Recognition of an archaeal ArsR-family regulator by a nanobody

A surface that mixes nonpolar and charged groups sets a binder two tasks: covering the greasy side chains, and compensating any polar group that it strips of water. The site considered here, on an archaeal transcriptional regulator of the ArsR family, is such a surface. Its helices and loops place isoleucine and methionine among lysine, glutamate and asparagine. Every structure and outcome below is a model's prediction, untested by experiment.

Target: MKVLISTIWKGSAVIQAIKLFSPNKVFFIADEPVEDIRNNSINMIKEIFPNLEYKTVPTKIYDIVGIAKSVMDIIESETGNEIIVHISEGRKTMSLGLLFGAYVKRELVSSAYYITEETNTPIQLPLVKLKLSKQKKGLLQKIDENITSISELAKKLKIKAPTVYVHMKELRDDGFLNKENKLTEIGRIILLNN

Starting nanobody: QVQLQESGGGLVQPGGSLRLSCAASGLTGSVLFMSWYRQAPGKERELVATTLGGGTFIQYADSVKGRFTISRDNAKNTVSLQMNSLKPEDTAVYYCNLYEDISDGLEKYWGQGTQVTVSS

The predicted pose of the binder on its target:
Amino acid sequence: MKVLISTIWKGSAVIQAIKLFSPNKVFFIADEPVEDIRNNSINMIKEIFPNLEYKTVPTKIYDIVGIAKSVMDIIESETGNEIIVHISEGRKTMSLGLLFGAYVKRELVSSAYYITEETNTPIQLPLVKLKLSKQKKGLLQKIDENITSISELAKKLKIKAPTVYVHMKELRDDGFLNKENKLTEIGRIILLNN
Amino acid sequence: QVQLQESGGGLVQPGGSLRLSCAASGLTGSVLFMSWYRQAPGKERELVATTLGGGTFIQYADSVKGRFTISRDNAKNTVSLQMNSLKPEDTAVYYCNLYEDISDGLEKYWGQGTQVTVSS
Repeated sequence: MKVLISTIWKGSAVIQAIKLFSPNKVFFIADEPVEDIRNNSINMIKEIFPNLEYKTVPTKIYDIVGIAKSVMDIIESETGNEIIVHISEGRKTMSLGLLFGAYVKRELVSSAYYITEETNTPIQLPLVKLKLSKQKKGLLQKIDENITSISELAKKLKIKAPTVYVHMKELRDDGFLNKENKLTEIGRIILLNN
Repeated sequence: QVQLQESGGGLVQPGGSLRLSCAASGLTGSVLFMSWYRQAPGKERELVATTLGGGTFIQYADSVKGRFTISRDNAKNTVSLQMNSLKPEDTAVYYCNLYEDISDGLEKYWGQGTQVTVSS
């Protein structure tokens, strides 16, 4: 079974993606609220391809973490299916949230595409695994719980204080913590993966 | 204010031809989809043919494939439906539909319809 997870705005690129990939099921990652003007694109697609299963997933267009969470939940619910991600439409932050969600669940995603407006040419996008070791993820989790003392972190995680210091530096260098040792958006996204 | 003006309907014998035309006026943006729908008495409105801007996508209902041809003139914002080999089951009110590309999404407009009757 083939599943298309797509951003949606005006629908022309989504129509080309449906024609190209012949999915059985389409998830629209849409902005919230889905007003009649924006819903017109979705309704036109449904009329053109009436025999597909459709789901509309409302998201907040600037909430990259929330978008990534929604996308990760969809990908997990469709485990075992061929999952294609498409990001040609909508706001750039929606596309980033979709891609980051796909990167966390990389092993479950078959491919990612952008379709050009000018020539309707599919461009396959790179997919990489967004991953954190169990020990660094545990450290990030404790920091999210407002445990920020190196000595207390070392005690809770059963590792030496110098190791906590090195891991915190690596988490900052890799973009999971900011300069003030607070979770970045990517830090929050990686913690959503169980 | 967007207005759709349909023309070309009428009475025709089985096997005959008609050409429907729809001209759009009052547009502020470009037209992304131009389509023809039809509704026979007692039936739901159905999509007959649609075309995406630039002509990169055209789709027909199975019941009209090979007999009907949609075309559009983007300069005049006009969509046409050439209907050949007409059958009694093609009898319906035919509606022009378009979606205007505006900054917030797509705005949908309908024509008032034109009657096509295929009868011997």

Both chains are numbered sequentially, without an antibody numbering scheme. The nanobody approaches with its three binding loops, CDR1 to CDR3, and part of its framework. All replacements are in the nanobody, and each design is built on and compared with the incumbent, the best design so far.

1. Y99H is predicted to destabilize the complex severely. The CDR3 tyrosine lies against target N40 and M44, whereas with histidine no reliable binding mode emerges. The smaller, more polar ring probably covers the methionine less well.

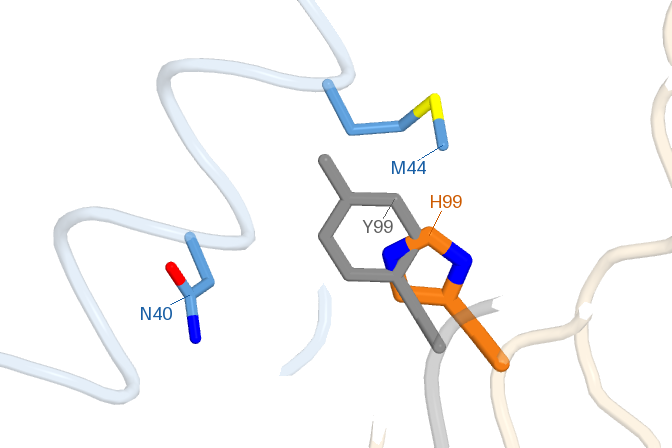
Y99H beside target N40 and M44, with the old side chain gray, the new one orange and target residues blue. The close-ups each come from a single predicted structure, whose polar contacts are dashed; the text goes by what most predictions agree on, which may be fewer bonds.

2. L52I + D101V ranks lower. In CDR2, residue 52 moves from target S12 to I15. In CDR3, valine still touches target K10 but cannot keep the aspartate's salt bridge. Binder Q59 also trades its hydrogen bond to the target I48 backbone for simple packing. Lost polar pairing is a plausible cost, though neither replacement is tested alone.

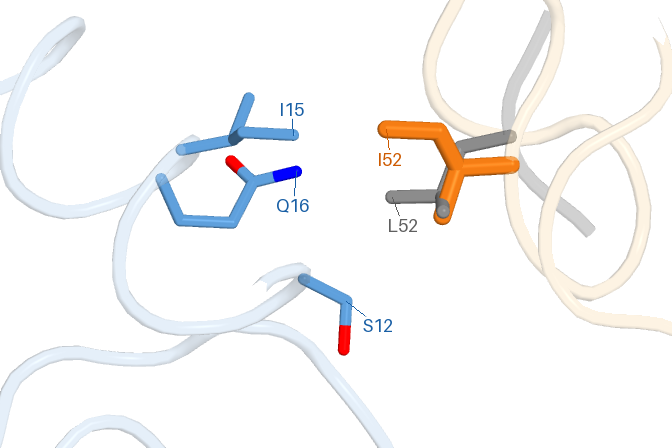
L52I with target S12, I15 and Q16.

3. With L52Q, predicted affinity falls sharply. Leucine rests on target S12, but the glutamine variant has no dependable placement. Although serine is polar, this spot may favor a nonpolar neighbor over a flexible amide that must shed water.

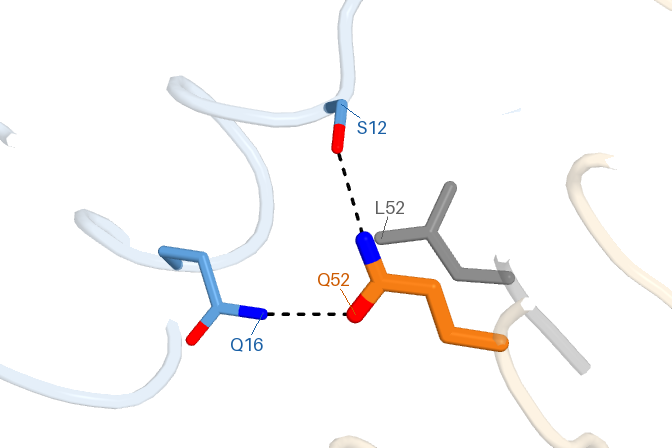
L52Q near target S12 and Q16.

4. F33E + D101E is far less likely to bind, by the model, and yields no trustworthy pose. F33 of CDR1 covers target I15, M44 and I48, a nonpolar patch where a carboxylate should be costly to bury. D101E keeps the charge that pairs with target K10 but lengthens its reach. The first change seems the harsher, though their effects cannot be separated.

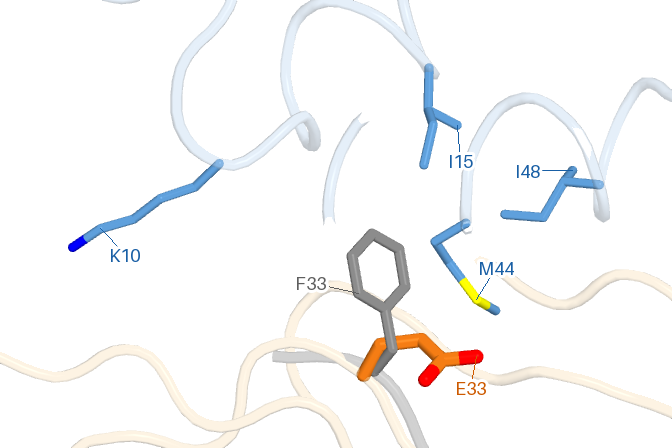
F33E laid onto the incumbent's pose, with target K10, I15, M44 and I48.

5. D104Y leaves predicted affinity essentially unchanged. The CDR3 aspartate only grazes target W9, I37 and R38, while tyrosine packs against I37. The added contact brings no evident gain, and the starting design remains the incumbent.

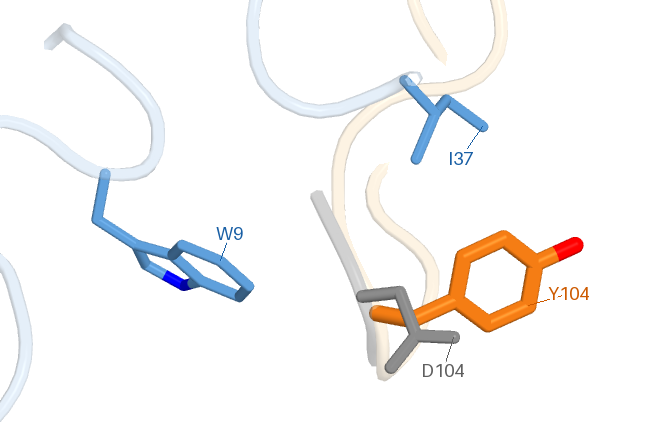
D104Y with target W9 and I37.

6. E107I is predicted to stabilize the complex. The CDR3 glutamate scarcely reaches target I37 and N40, whereas isoleucine settles against I37. Exchanging a charge for an aliphatic group beside an aliphatic partner likely buries nonpolar surface at little cost. This design becomes the incumbent, and I107 is carried forward.

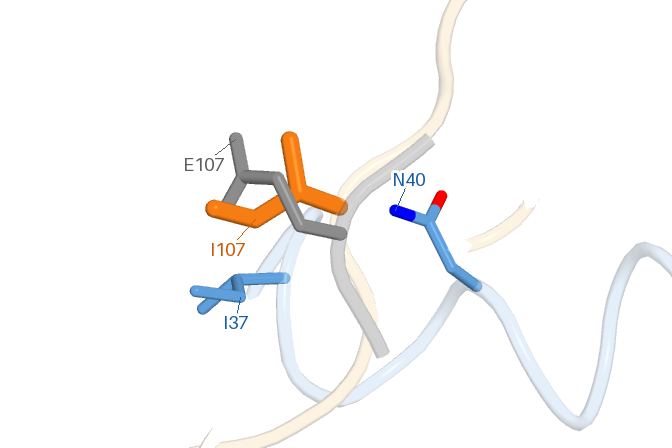
E107I with target I37 and N40.

7. I102E + L106E ranks far lower, with no credible pose. Both original residues anchor CDR3. I102 packs on target I37 and hydrogen-bonds through its backbone to K10. L106 lies against target K10 and S41, while its backbone bonds to N40 and the I37 backbone. Two carboxylates probably cost too much to desolvate here, even near a lysine.

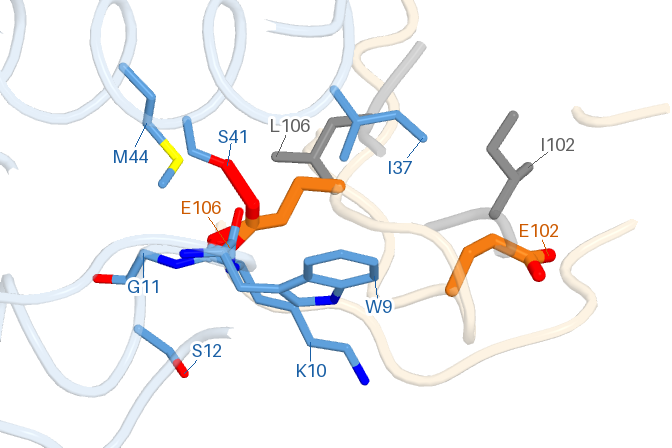
L106E + I102E among target W9, K10, G11, S12, I37, S41 and M44.

8. Predicted affinity falls steeply with G105S. Glycine only brushes target W9, K10 and I37, and serine only I37, but the neighboring residues suffer. Binder I102 loses its backbone bond to target K10, and L106 loses its bond to the I37 backbone and its packing on S41. New packing by binder Q59 and L106 does not compensate. Glycine may permit a CDR3 conformation that a side chain disfavors.

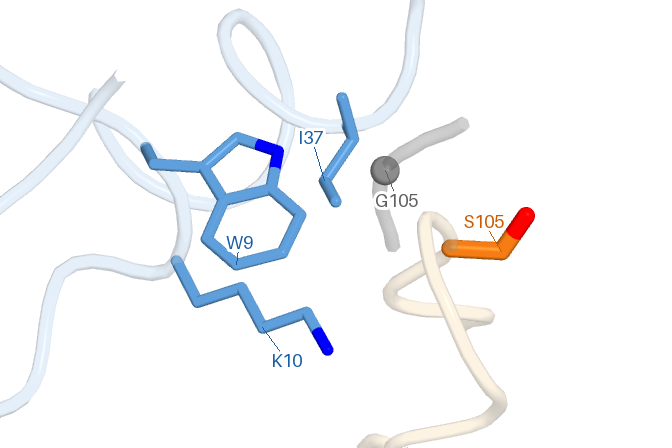
G105S with target W9, K10 and I37.

9. K108R makes binding less likely, by the model. The CDR3 lysine hardly meets target N40, while arginine forms a salt bridge with target E47. Meanwhile binder L32 leaves target K10, and L106 loses its bond to the I37 backbone. The bulkier cation may gain its partner at the expense of the surrounding fit.

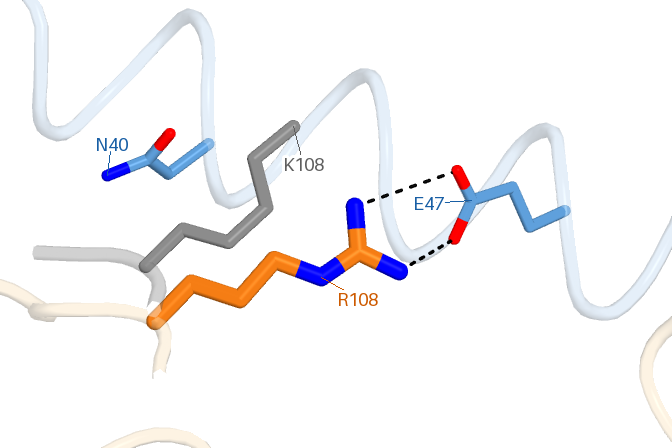
K108R with target N40 and E47.

10. L32F is predicted to destabilize the complex. In CDR1, phenylalanine retains leucine's contact with target K10 and extends to S12, but binder L106 again loses its bond to the target I37 backbone. A large ring with no polar atoms may suit these neighbors poorly, though the contacts do not settle the cause.

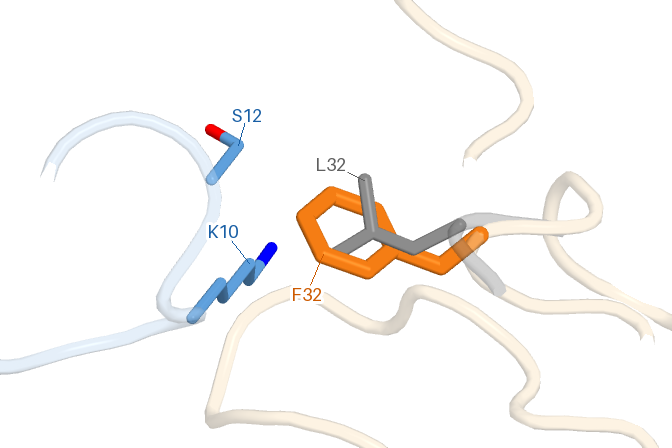
L32F with target K10 and S12.

11. S35G + Y99R ranks much lower, and the model cannot place it reliably. S35 of CDR1 has only marginal contact with target M44, whereas Y99 packs on N40 and M44. Losing the tyrosine would fit the result of design 1, but glycine could also loosen the nanobody's structure.

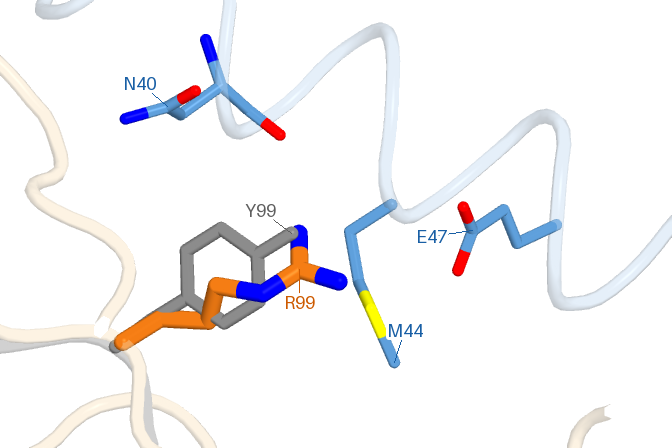
Y99R laid onto the incumbent's pose, with target N40, M44 and E47.

12. For T50I + I102Q, predicted affinity falls heavily. Isoleucine in CDR2 meets target M44 and I48, just as threonine does. Glutamine keeps the backbone bond to target K10 but gives up packing on I37. Binder L32 also leaves K10, and L106 loses its bond to the I37 backbone. Crowding at 50 or lost nonpolar contact at 102 could be responsible.

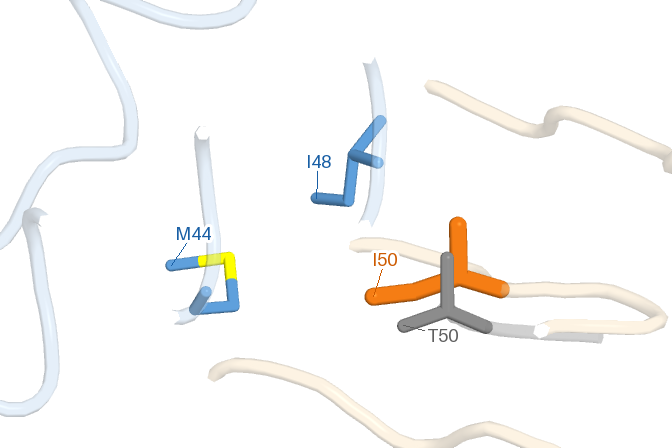
T50I with target M44 and I48.

13. T56L + L106Y is predicted to destabilize the complex greatly, leaving no well-defined pose. T56 of CDR2 only skims target Q16 and N120, while L106 is closely engaged with target K10, N40 and S41. Tyrosine may be too large for that space, although the lost threonine hydroxyl could also matter.

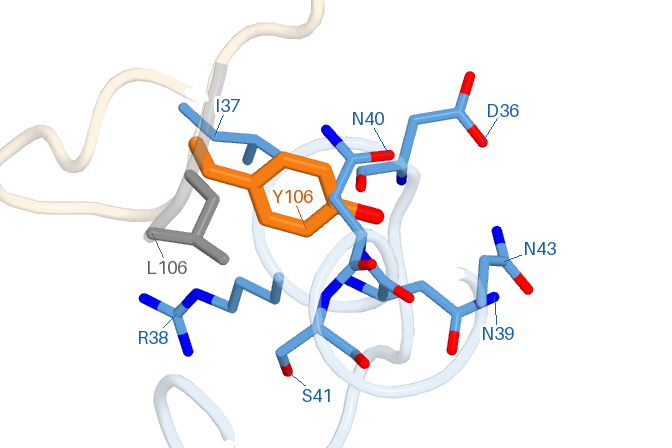
L106Y laid onto the incumbent's pose, with target D36, I37, R38, N39, N40, S41 and N43.

14. L52Q + L106S is much less likely to bind, by the model, and has no reliable placement. Serine would leave unfilled much of the space that L106 occupies against target K10 and S41. However, L52Q, beside target S12, is very damaging alone, so this design says little about serine.

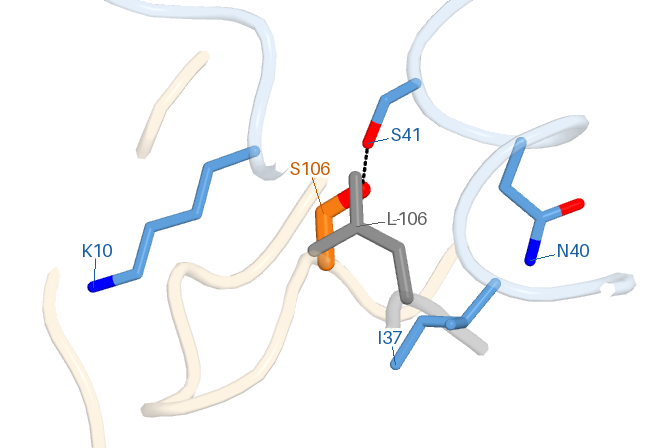
L106S with target K10, I37, N40 and S41.

15. L52Y + L106Y ranks far below the incumbent, again without a convincing pose. Aromatic rings replace the leucines that meet target S12 and target K10 and S41, respectively. Crowding is a reasonable inference, and L106Y is shared with design 13, but it is never tested alone.

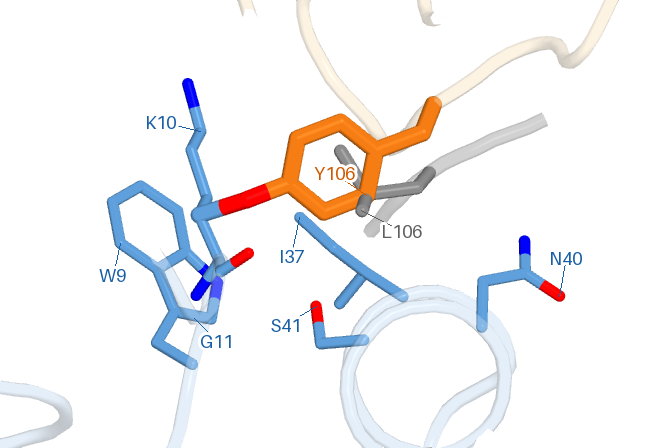
L106Y with target W9, K10, G11, I37, N40 and S41.

16. With L32H + F33L, predicted affinity rises. Histidine keeps leucine's packing on target K10, adds a hydrogen bond to its backbone and reaches M44. Residue 33 stays nonpolar, shifting from target I15 and M44 to M44 and I48. Binder L106 gains contact with M44, while Y99 gains a hydrogen bond and K108 a salt bridge to target E47. Binder Y37 loses its packing on E47, and L106 its bond to the I37 backbone, so that bond appears dispensable. Unlike phenylalanine at 32, histidine offers a polar partner, and the smaller leucine may make room for it. The credit belongs to the pair, and both are kept.

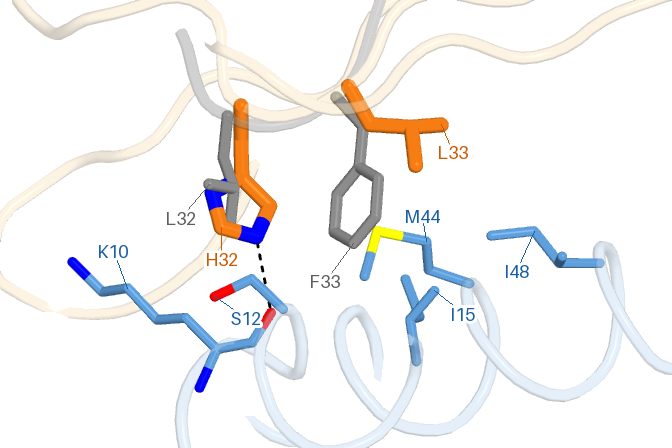
F33L + L32H with target K10, S12, I15, M44 and I48.

The best design is therefore L32H + F33L + E107I, which ranks far above the start and has a confidently predicted interface.

Final nanobody: QVQLQESGGGLVQPGGSLRLSCAASGLTGSVHLMSWYRQAPGKERELVATTLGGGTFIQYADSVKGRFTISRDNAKNTVSLQMNSLKPEDTAVYYCNLYEDISDGLIKYWGQGTQVTVSS

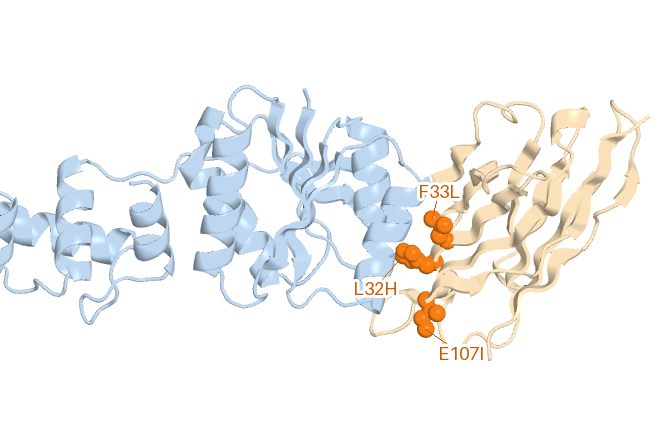
The final complex, with the target pale blue, the nanobody pale orange and side chains that differ from the start as orange spheres.

The predictions favor nonpolar cover for target I15, M44, I48 and F49, supplied chiefly by binder L33, F57 and Y99. They also favor leucine at binder positions 52 and 106, glycine at 105, and isoleucine at 102 and 107.

Around this core, the favored design gives polar groups specific partners. Target K10 receives a salt bridge from binder D101, with hydrogen bonds from H32 and the I102 backbone. Target E47 pairs with binder Y37, Y99 and K108, while binder T56 and Q59 bond to target Q16 and the I48 backbone, respectively.

The predictions disfavor glutamine at binder position 52, histidine at 99 and serine at 105. Less certainly, because the evidence comes from paired replacements, they disfavor charge at 33, 102 or 106 and aromatic bulk at 52 or 106. Phenylalanine at 32 and arginine at 108 each add a contact yet rank lower, so a new interaction is best judged together with its effect on the rest of the interface.